# Mutating a minibinder against a Bacteroidota Aha1-like protein

One glutamate stands out at this binding site. It projects from a target helix into a cluster of binder side chains: glutamine, proline, tryptophan and arginine. The target is an Activator of Hsp90 ATPase homologue 1/2-like C-terminal domain-containing protein from Bacteroidota, possibly just one domain of it.

Target sequence: MYKKEITIKRSAEKVWEALTHPEKMKKWYFNISNFEAKEGEIFDFVVSITDEVGVHDFRHLFKIVEVIPNKKLKHTWEYPGYSPGISTLTWELTPEGESTKVLLKHEGLENITDEDSRYFSKASFTAGWNDILKEMKENLEKE

Starting binder, 64 residues: LKVIPGAIITERQRRRFIRRAKRILARKKNPYVRRFLRELIRALERGEDPMPPWQIRHQLRILE

Folding the sequences together gives this model.
Amino acid sequence: MYKKEITIKRSAEKVWEALTHPEKMKKWYFNISNFEAKEGEIFDFVVSITDEVGVHDFRHLFKIVEVIPNKKLKHTWEYPGYSPGISTLTWELTPEGESTKVLLKHEGLENITDEDSRYFSKASFTAGWNDILKEMKENLEKE
Amino acid sequence: LKVIPGAIITERQRRRFIRRAKRILARKKNPYVRRFLRELIRALERGEDPMPPWQIRHQLRILE
Repeated sequence: MYKKEITIKRSAEKVWEALTHPEKMKKWYFNISNFEAKEGEIFDFVVSITDEVGVHDFRHLFKIVEVIPNKKLKHTWEYPGYSPGISTLTWELTPEGESTKVLLKHEGLENITDEDSRYFSKASFTAGWNDILKEMKENLEKE
Repeated sequence: LKVIPGAIITERQRRRFIRRAKRILARKKNPYVRRFLRELIRALERGEDPMPPWQIRHQLRILE
């Protein structure tokens, strides 16, 4: 499991907008132009990585399972075509004065990892999440 | 290399990414890696946002 908490010097409403509005999300996270934080919605998108053999397209599939506006977004996380496994990602927002505590949990990560893979190891996911959270904080606090 | 509209890369991040990408490009001979790095540097120098900053950081880590 990956679990990390950061504090962002913005209101929970502003953080929620950055997490759920595609035009704000794409500035720091993923480009999912049709994203909606609505239970039962499914989103399919690709992230491309280049290495010495060429371009690799990593297809992602999210299914929204729980939404509490300004507080909680939970969705599944899968890699169709690479692994039959399913994991779960949870964002939890807690107001702290003028700031927001952001808790990110990626549960069932072992269901989608492959330690022999350059891209699907636990270490690779950990580094990716650490980078994403750092960019989230920087992006939201610079407004 | 696709350009993702609306991604915001700070000027500090932009300068750091360009510097790091040029350092890697000076050492790498593989044509896919070289093409990717040249396109990335070109986009960043033109003030474009080719991908979110986390992905640029991740991509450069992979190629380093």

All structures and binding outcomes here are computed, not measured. Each mutant is made from the reference, meaning the best design so far, and is compared with it.

## 1. V33R

Binder V33, in helix 2, rests against target E52. If we make V33R, do we lose predicted affinity?

Yes, it falls steeply, and the mutant cannot be placed reliably on the target. An arginine near a glutamate looks attractive, but this spot may lack room for so long a side chain.

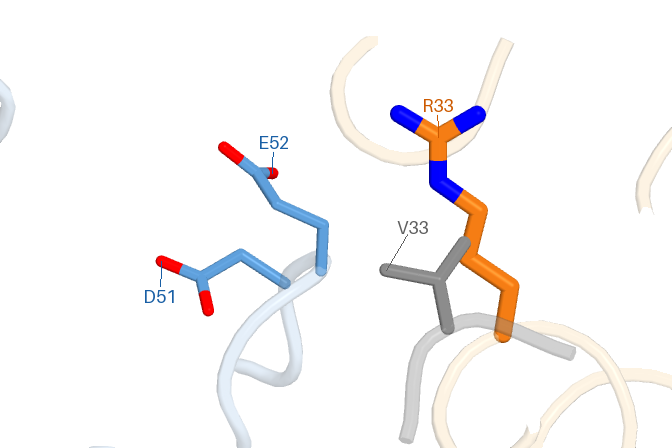
V33R, with the old side chain in gray, the new one in orange, and target D51 and E52 in blue. Only one of the repeated predictions is pictured each time, with dashes for its possible hydrogen bonds; the text goes by what most predictions agree on, which may be fewer bonds.

## 2. N30K/L63Q

Binder N30, in a loop, touches target E52 and hydrogen-bonds to its backbone. Binder L63, in helix 3, only grazes target T50 and D51. What affinity change is expected for N30K/L63Q?

A large decrease, with no dependable bound structure. Loss of the asparagine's backbone hydrogen bond is the likelier cause, although the two mutations are not tested apart.

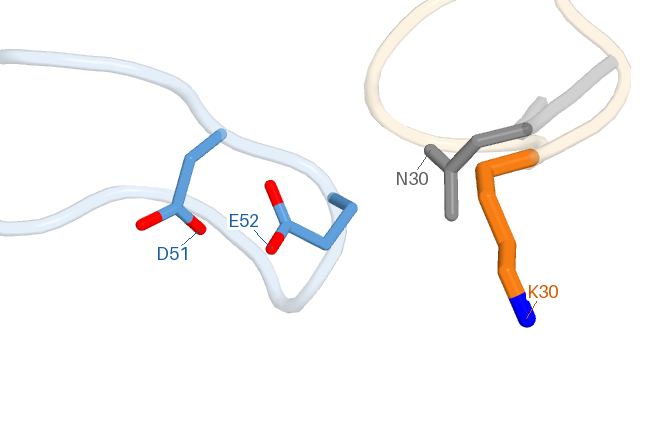
N30K beside target D51 and E52.

## 3. Q59N

Binder Q59, in helix 3, lies against target T50 and hydrogen-bonds to its backbone. Suppose we are deciding whether to order Q59N: is it predicted to bind better or worse than the reference?

Worse; modelled binding drops, and the binder's placement becomes uncertain. Asparagine keeps the amide but is one carbon shorter, so reaching the target backbone probably takes glutamine's full length.

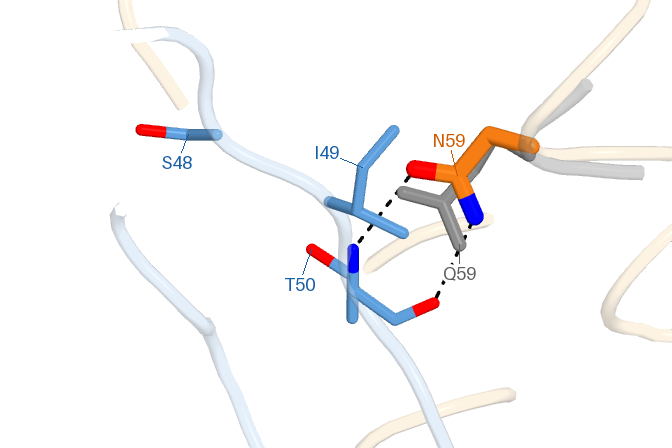
Q59N with target S48, I49 and T50.

## 4. P5I/A7S

In the binder's opening loop, P5 brushes target K26, while A7 has no lasting partner. Is P5I/A7S likely to make the binder stickier?

No, predicted binding is about the same, and the reference stays. Neither new residue holds a contact with the target, which may explain the tolerance.

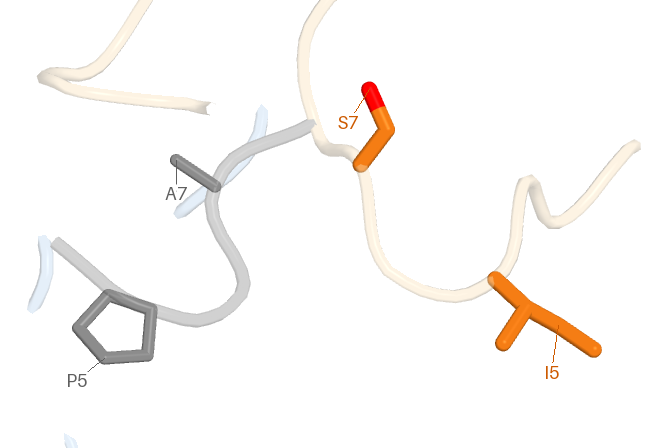
P5I/A7S, with the old binder overlaid on the new pose and no target residue near enough to draw.

## 5. R57V

Binder R57, in helix 3, leans on target D131 and forms a salt bridge with target E135. Is predicted binding better after R57V, or not?

Not better; it is essentially unchanged, and the mutation is not kept. Valine gives up the salt bridge but still touches target E135. The ion pair apparently adds little, perhaps because water competes well for both charges.

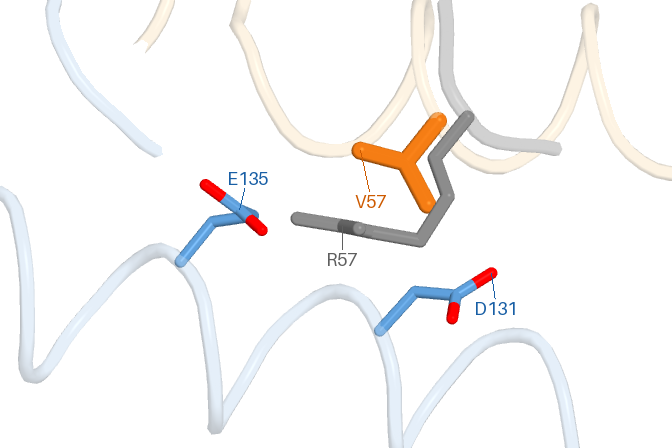
R57V next to target D131 and E135.

## 6. R12K/I62R

Binder R12, in helix 1, makes no stable target contact. Binder I62, in helix 3, sits against target Y119, and its backbone hydrogen-bonds to target R118. If we make R12K/I62R, do we lose affinity?

Yes, predicted affinity falls sharply, and no convincing complex emerges. I62R is the stronger suspect, since it replaces a hydrophobic contact with a positive charge near target R118, but its effect is not isolated.

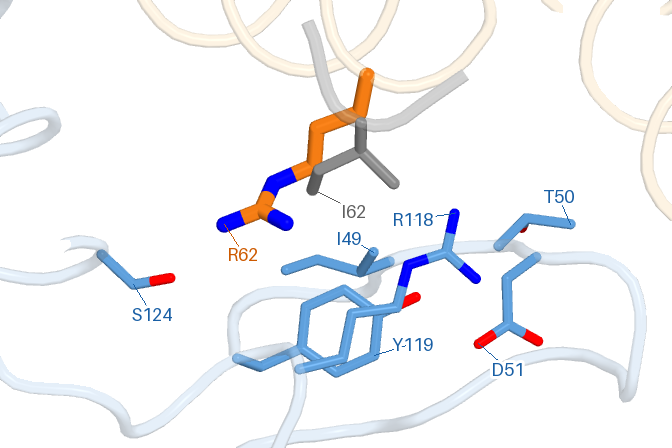
I62R among target I49, T50, D51, R118, Y119 and S124.

## 7. I4F/P53D

Binder I4, in the opening loop, has no consistent partner, and binder P53, in helix 3, meets target E135. What is the expected affinity change for I4F/P53D?

A decrease. The phenylalanine finds no steady contact, and the aspartate puts a negative charge against target E135. That glutamate loses its hydrogen bond from binder Q13 and its contact with binder W54, though binder P52 now touches target W28. Charge repulsion is a plausible cause, but I4F may contribute.

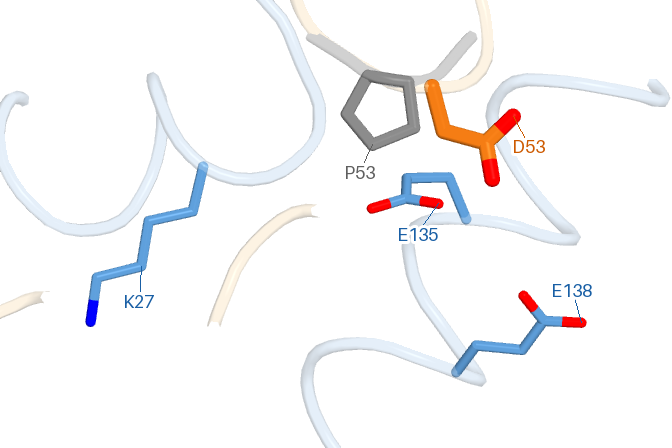
P53D with target K27, E135 and E138.

## 8. P53A/R57K

Binder P53 touches target E135, while binder R57 pairs with that glutamate and rests on target D131. Before ordering P53A/R57K, should we expect it to bind better or worse than the reference?

Better; predicted binding improves, and this mutant becomes the reference. The alanine keeps the contact with target E135, and the lysine keeps the salt bridge despite lying near the like charge of target K134. Binder W54 no longer touches the glutamate. These contacts do not explain the gain, and neither mutation can be credited alone.

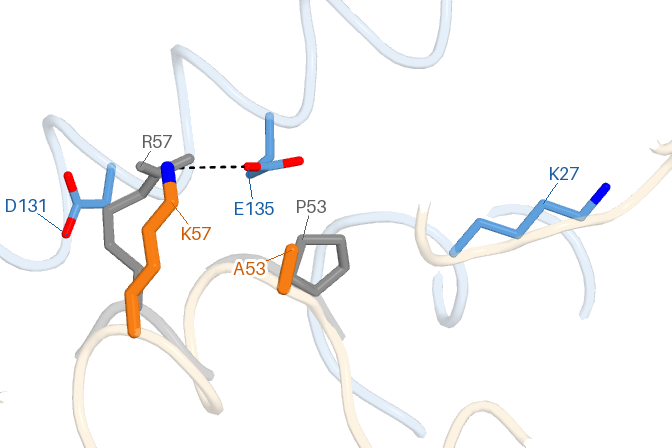
P53A/R57K near target K27, D131 and E135.

## 9. I8N

Binder I8, in the opening loop, lies against target K27. Is I8N likely to make the binder stickier?

Yes, it is predicted to be stickier, and I8N joins the reference. Binder N8 still touches target K27, adds a backbone-to-backbone hydrogen bond with it, and hydrogen-bonds to target K142. Nearby, binder I4 now meets target N31, and the backbone of binder P5 bonds to target K26. A small polar residue seems to suit this lysine-rich patch, letting the whole loop settle.

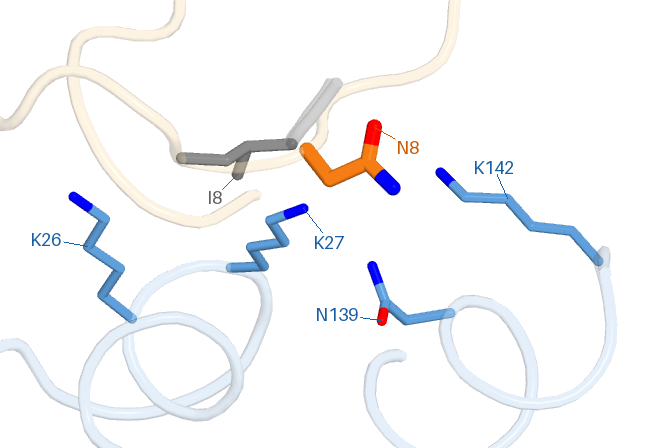
I8N with target K26, K27, N139 and K142.

## 10. A7G/V33L

Binder A7 now skims target K26 and K27, and binder V33 still rests on target E52. Is computed binding better after A7G/V33L, or not?

It is worse. The leucine reaches target D51 as well as E52, and the glycine just brushes target K27. The backbone hydrogen bonds of binder P5 and N8 disappear, as does the packing of binder N30 against target E52. Glycine may loosen the opening loop, leucine may crowd its neighbour, or both.

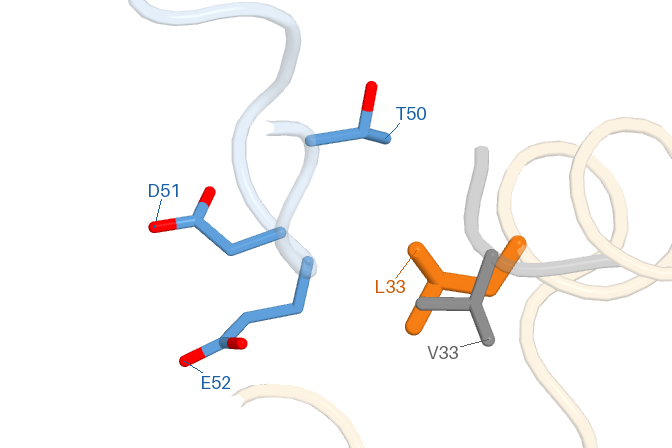
V33L beside target T50, D51 and E52.

## 11. P52L/W54M

Binder P52, in the loop before helix 3, lightly touches target K26, W28 and Y29. Binder W54, in that helix, nestles against target F30, D131 and I132 and hydrogen-bonds to the backbone of target Y29. If we make P52L/W54M, do we lose affinity?

Yes, the predicted loss is large, and the binder has no reliable position. Methionine lacks both the broad ring and the NH donor of tryptophan, which probably matters, though removing the rigid proline could also hurt.

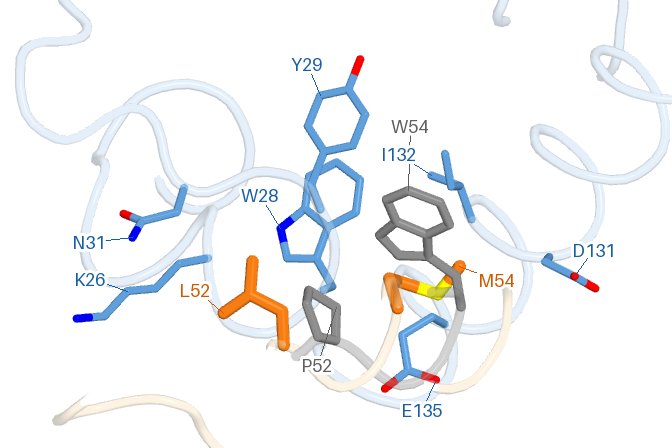
P52L/W54M among target residues including W28, Y29, D131 and I132.

## 12. N8I/A53S

Binder N8 hydrogen-bonds to target K142 and to the backbone of target K27, and binder A53 touches target E135. What affinity change should we expect from N8I/A53S?

A large decrease. The isoleucine still touches target K27 but loses the asparagine's hydrogen bonds. The serine hydrogen-bonds to target E135 and binder W54 regains contact with that glutamate, while binder H58 parts from target I49. Undoing the helpful I8N probably accounts for some of the drop, and the serine's new bond does not rescue it.

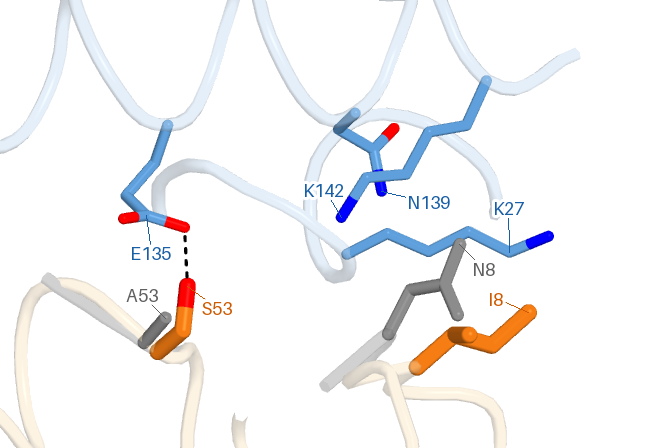
N8I/A53S with target K27, E135, N139 and K142.

## 13. W54Y/Q59L

Binder W54 bonds to the backbone of target Y29 and fits against target F30, D131 and I132. Binder Q59 lies along target I49 and T50, bonding to the latter's backbone. If we order W54Y/Q59L, should we expect better or worse binding than the reference?

Far worse; the prediction yields no trustworthy complex. Tyrosine places its donor differently from tryptophan, and leucine's side chain cannot hydrogen-bond, so both links to the target backbone may fail. Their shares of the loss cannot be separated.

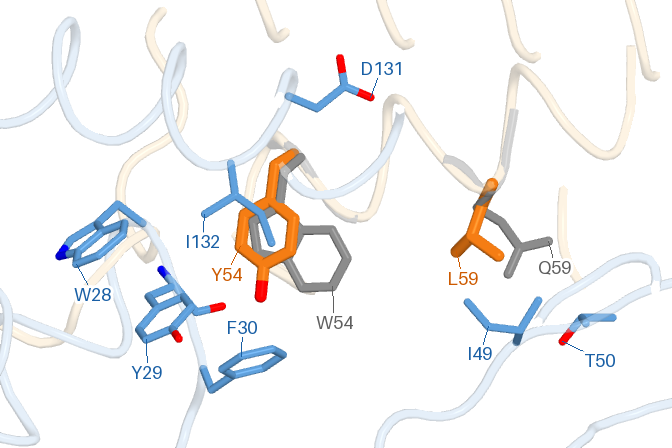
W54Y/Q59L overlaid on the earlier design's pose, with target residues including Y29, F30, I49, T50 and I132.

## 14. N30S/H58Y

Binder N30 touches target E52 and bonds to its backbone, while binder H58, in helix 3, leans on target I49. Is N30S/H58Y likely to make the binder stickier?

Yes, modelled binding improves, and both mutations enter the reference. The serine preserves the asparagine's contacts. The tyrosine keeps target I49, reaches target Y119 and hydrogen-bonds to target S124, and binder V33 gains contact with target D51. The longer, hydroxyl-tipped aromatic side chain offers a likely explanation, but N30S may share the credit.

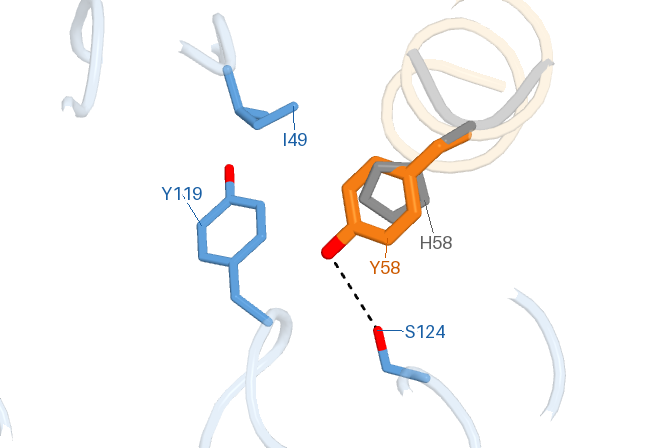
H58Y with target I49, Y119 and S124.

## 15. K2R/F36Q

Binder K2, in the opening loop, scarcely reaches target S48, and binder F36, in helix 2, covers target T50. Is predicted binding better after K2R/F36Q, or not?

It is much worse. The arginine hydrogen-bonds to target S48 and forms a salt bridge with target D57, and the glutamine still touches target T50. Binder I62 and L63 also meet target D51. However, binder Y32 trades target V53 for T50, and binder S30 loses its hold on target E52. Removing the aromatic ring may shift helix 2, though either mutation could be responsible. New contacts do not guarantee a better interface.

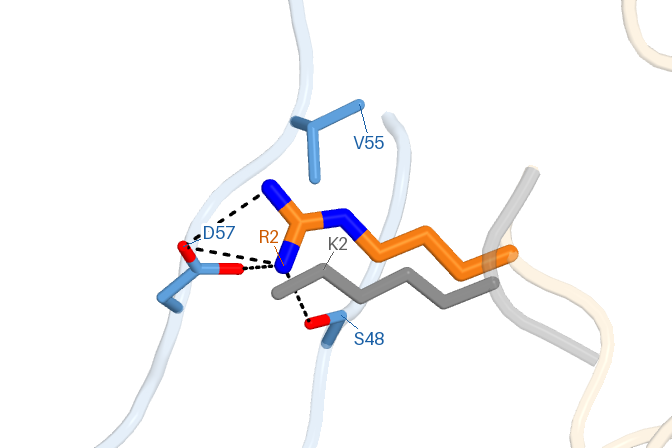
K2R near target S48, V55 and D57.

## 16. S30T

Binder S30 sits against target E52 and hydrogen-bonds to its backbone. If we make S30T, do we lose affinity?

Yes, computed affinity falls. The threonine only grazes target E52, without the hydrogen bond. Target D51 loses binder V33 and meets binder I62 and L63 instead, while binder Y32 picks up target T50. Since asparagine and serine both make the bond, threonine's branching methyl group probably disturbs the required geometry.

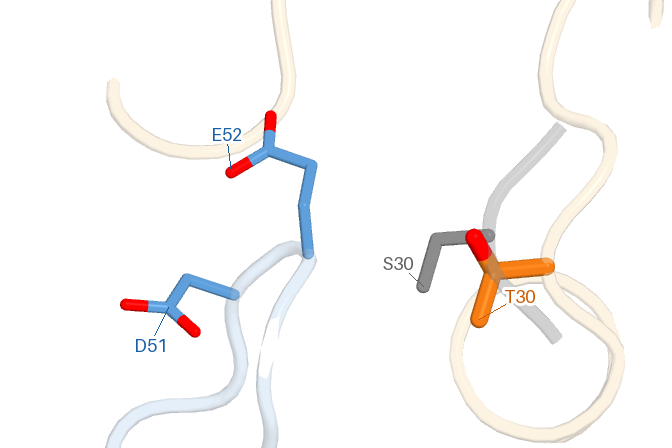
S30T beside target D51 and E52.

## 17. I62T

Binder I62 lies against target R118 and Y119. What is the expected affinity change for I62T?

None to speak of, so the reference stays. The threonine touches the same residues, and its backbone hydrogen-bonds to target R118. A compact, branched side chain appears sufficient here, even a polar one.

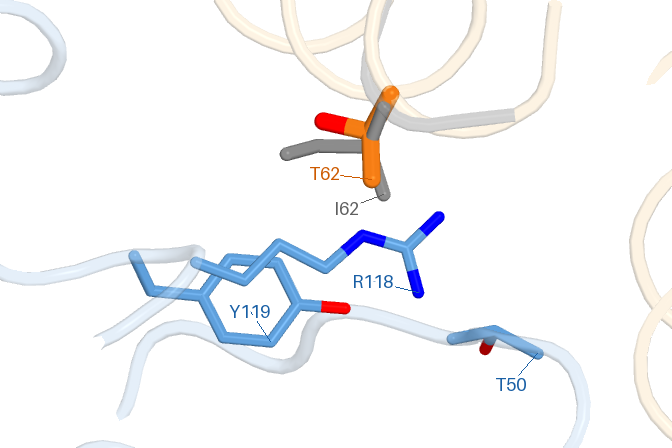
I62T with target T50, R118 and Y119.

## What this target wants from a binder

The best design is mutant 14, which carries I8N/N30S/P53A/R57K/H58Y. Its predicted binding is far better than that of the starting design, and its interface is modelled with confidence.

Final sequence: LKVIPGANITERQRRRFIRRAKRILARKKSPYVRRFLRELIRALERGEDPMPAWQIKYQLRILE

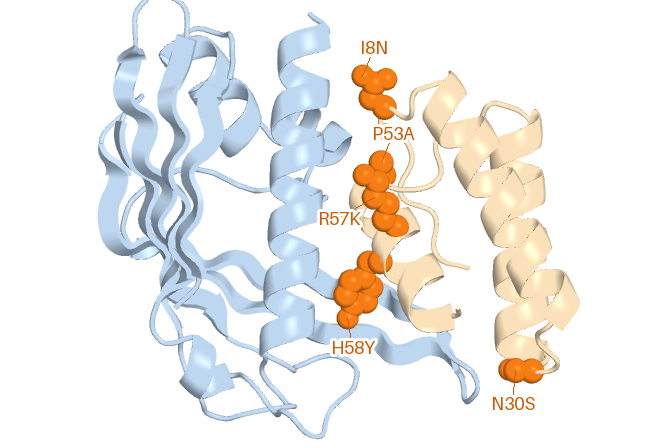
The whole final complex, with the target in pale blue, the binder in pale orange, and side chains that differ from the start as orange spheres.

The predictions favor an interface centred on binder helix 3. Tryptophan at 54 fits against target F30 and I132 and bonds to the backbone of target Y29. Glutamine at 59 reaches the backbone of target T50, and tyrosine at 58 spans target I49, Y119 and S124. Binder Q55 and R61 add polar links to target S48 and D131, though neither is tested.

On the flanks, the predictions favor small hydrogen-bonding residues: asparagine at binder position 8, among the target's lysines, and serine or asparagine at 30, against the backbone of target E52. Helix 2 does best with compact valine at 33 and aromatic phenylalanine at 36. Elsewhere the binder has more freedom, accepting alanine or proline at 53, lysine, arginine or valine at 57, and isoleucine or threonine at 62.

Single mutations argue against arginine at binder position 33, threonine at 30 and a shorter amide at 59. Paired mutations warn, less conclusively, against replacing binder W54 or F36, and against lysine at 30, aspartate at 53 beside target E135, or arginine at 62 beside target R118. Overall, the predictions favor a close fit and well-placed hydrogen bonds to the target's backbone over added charge.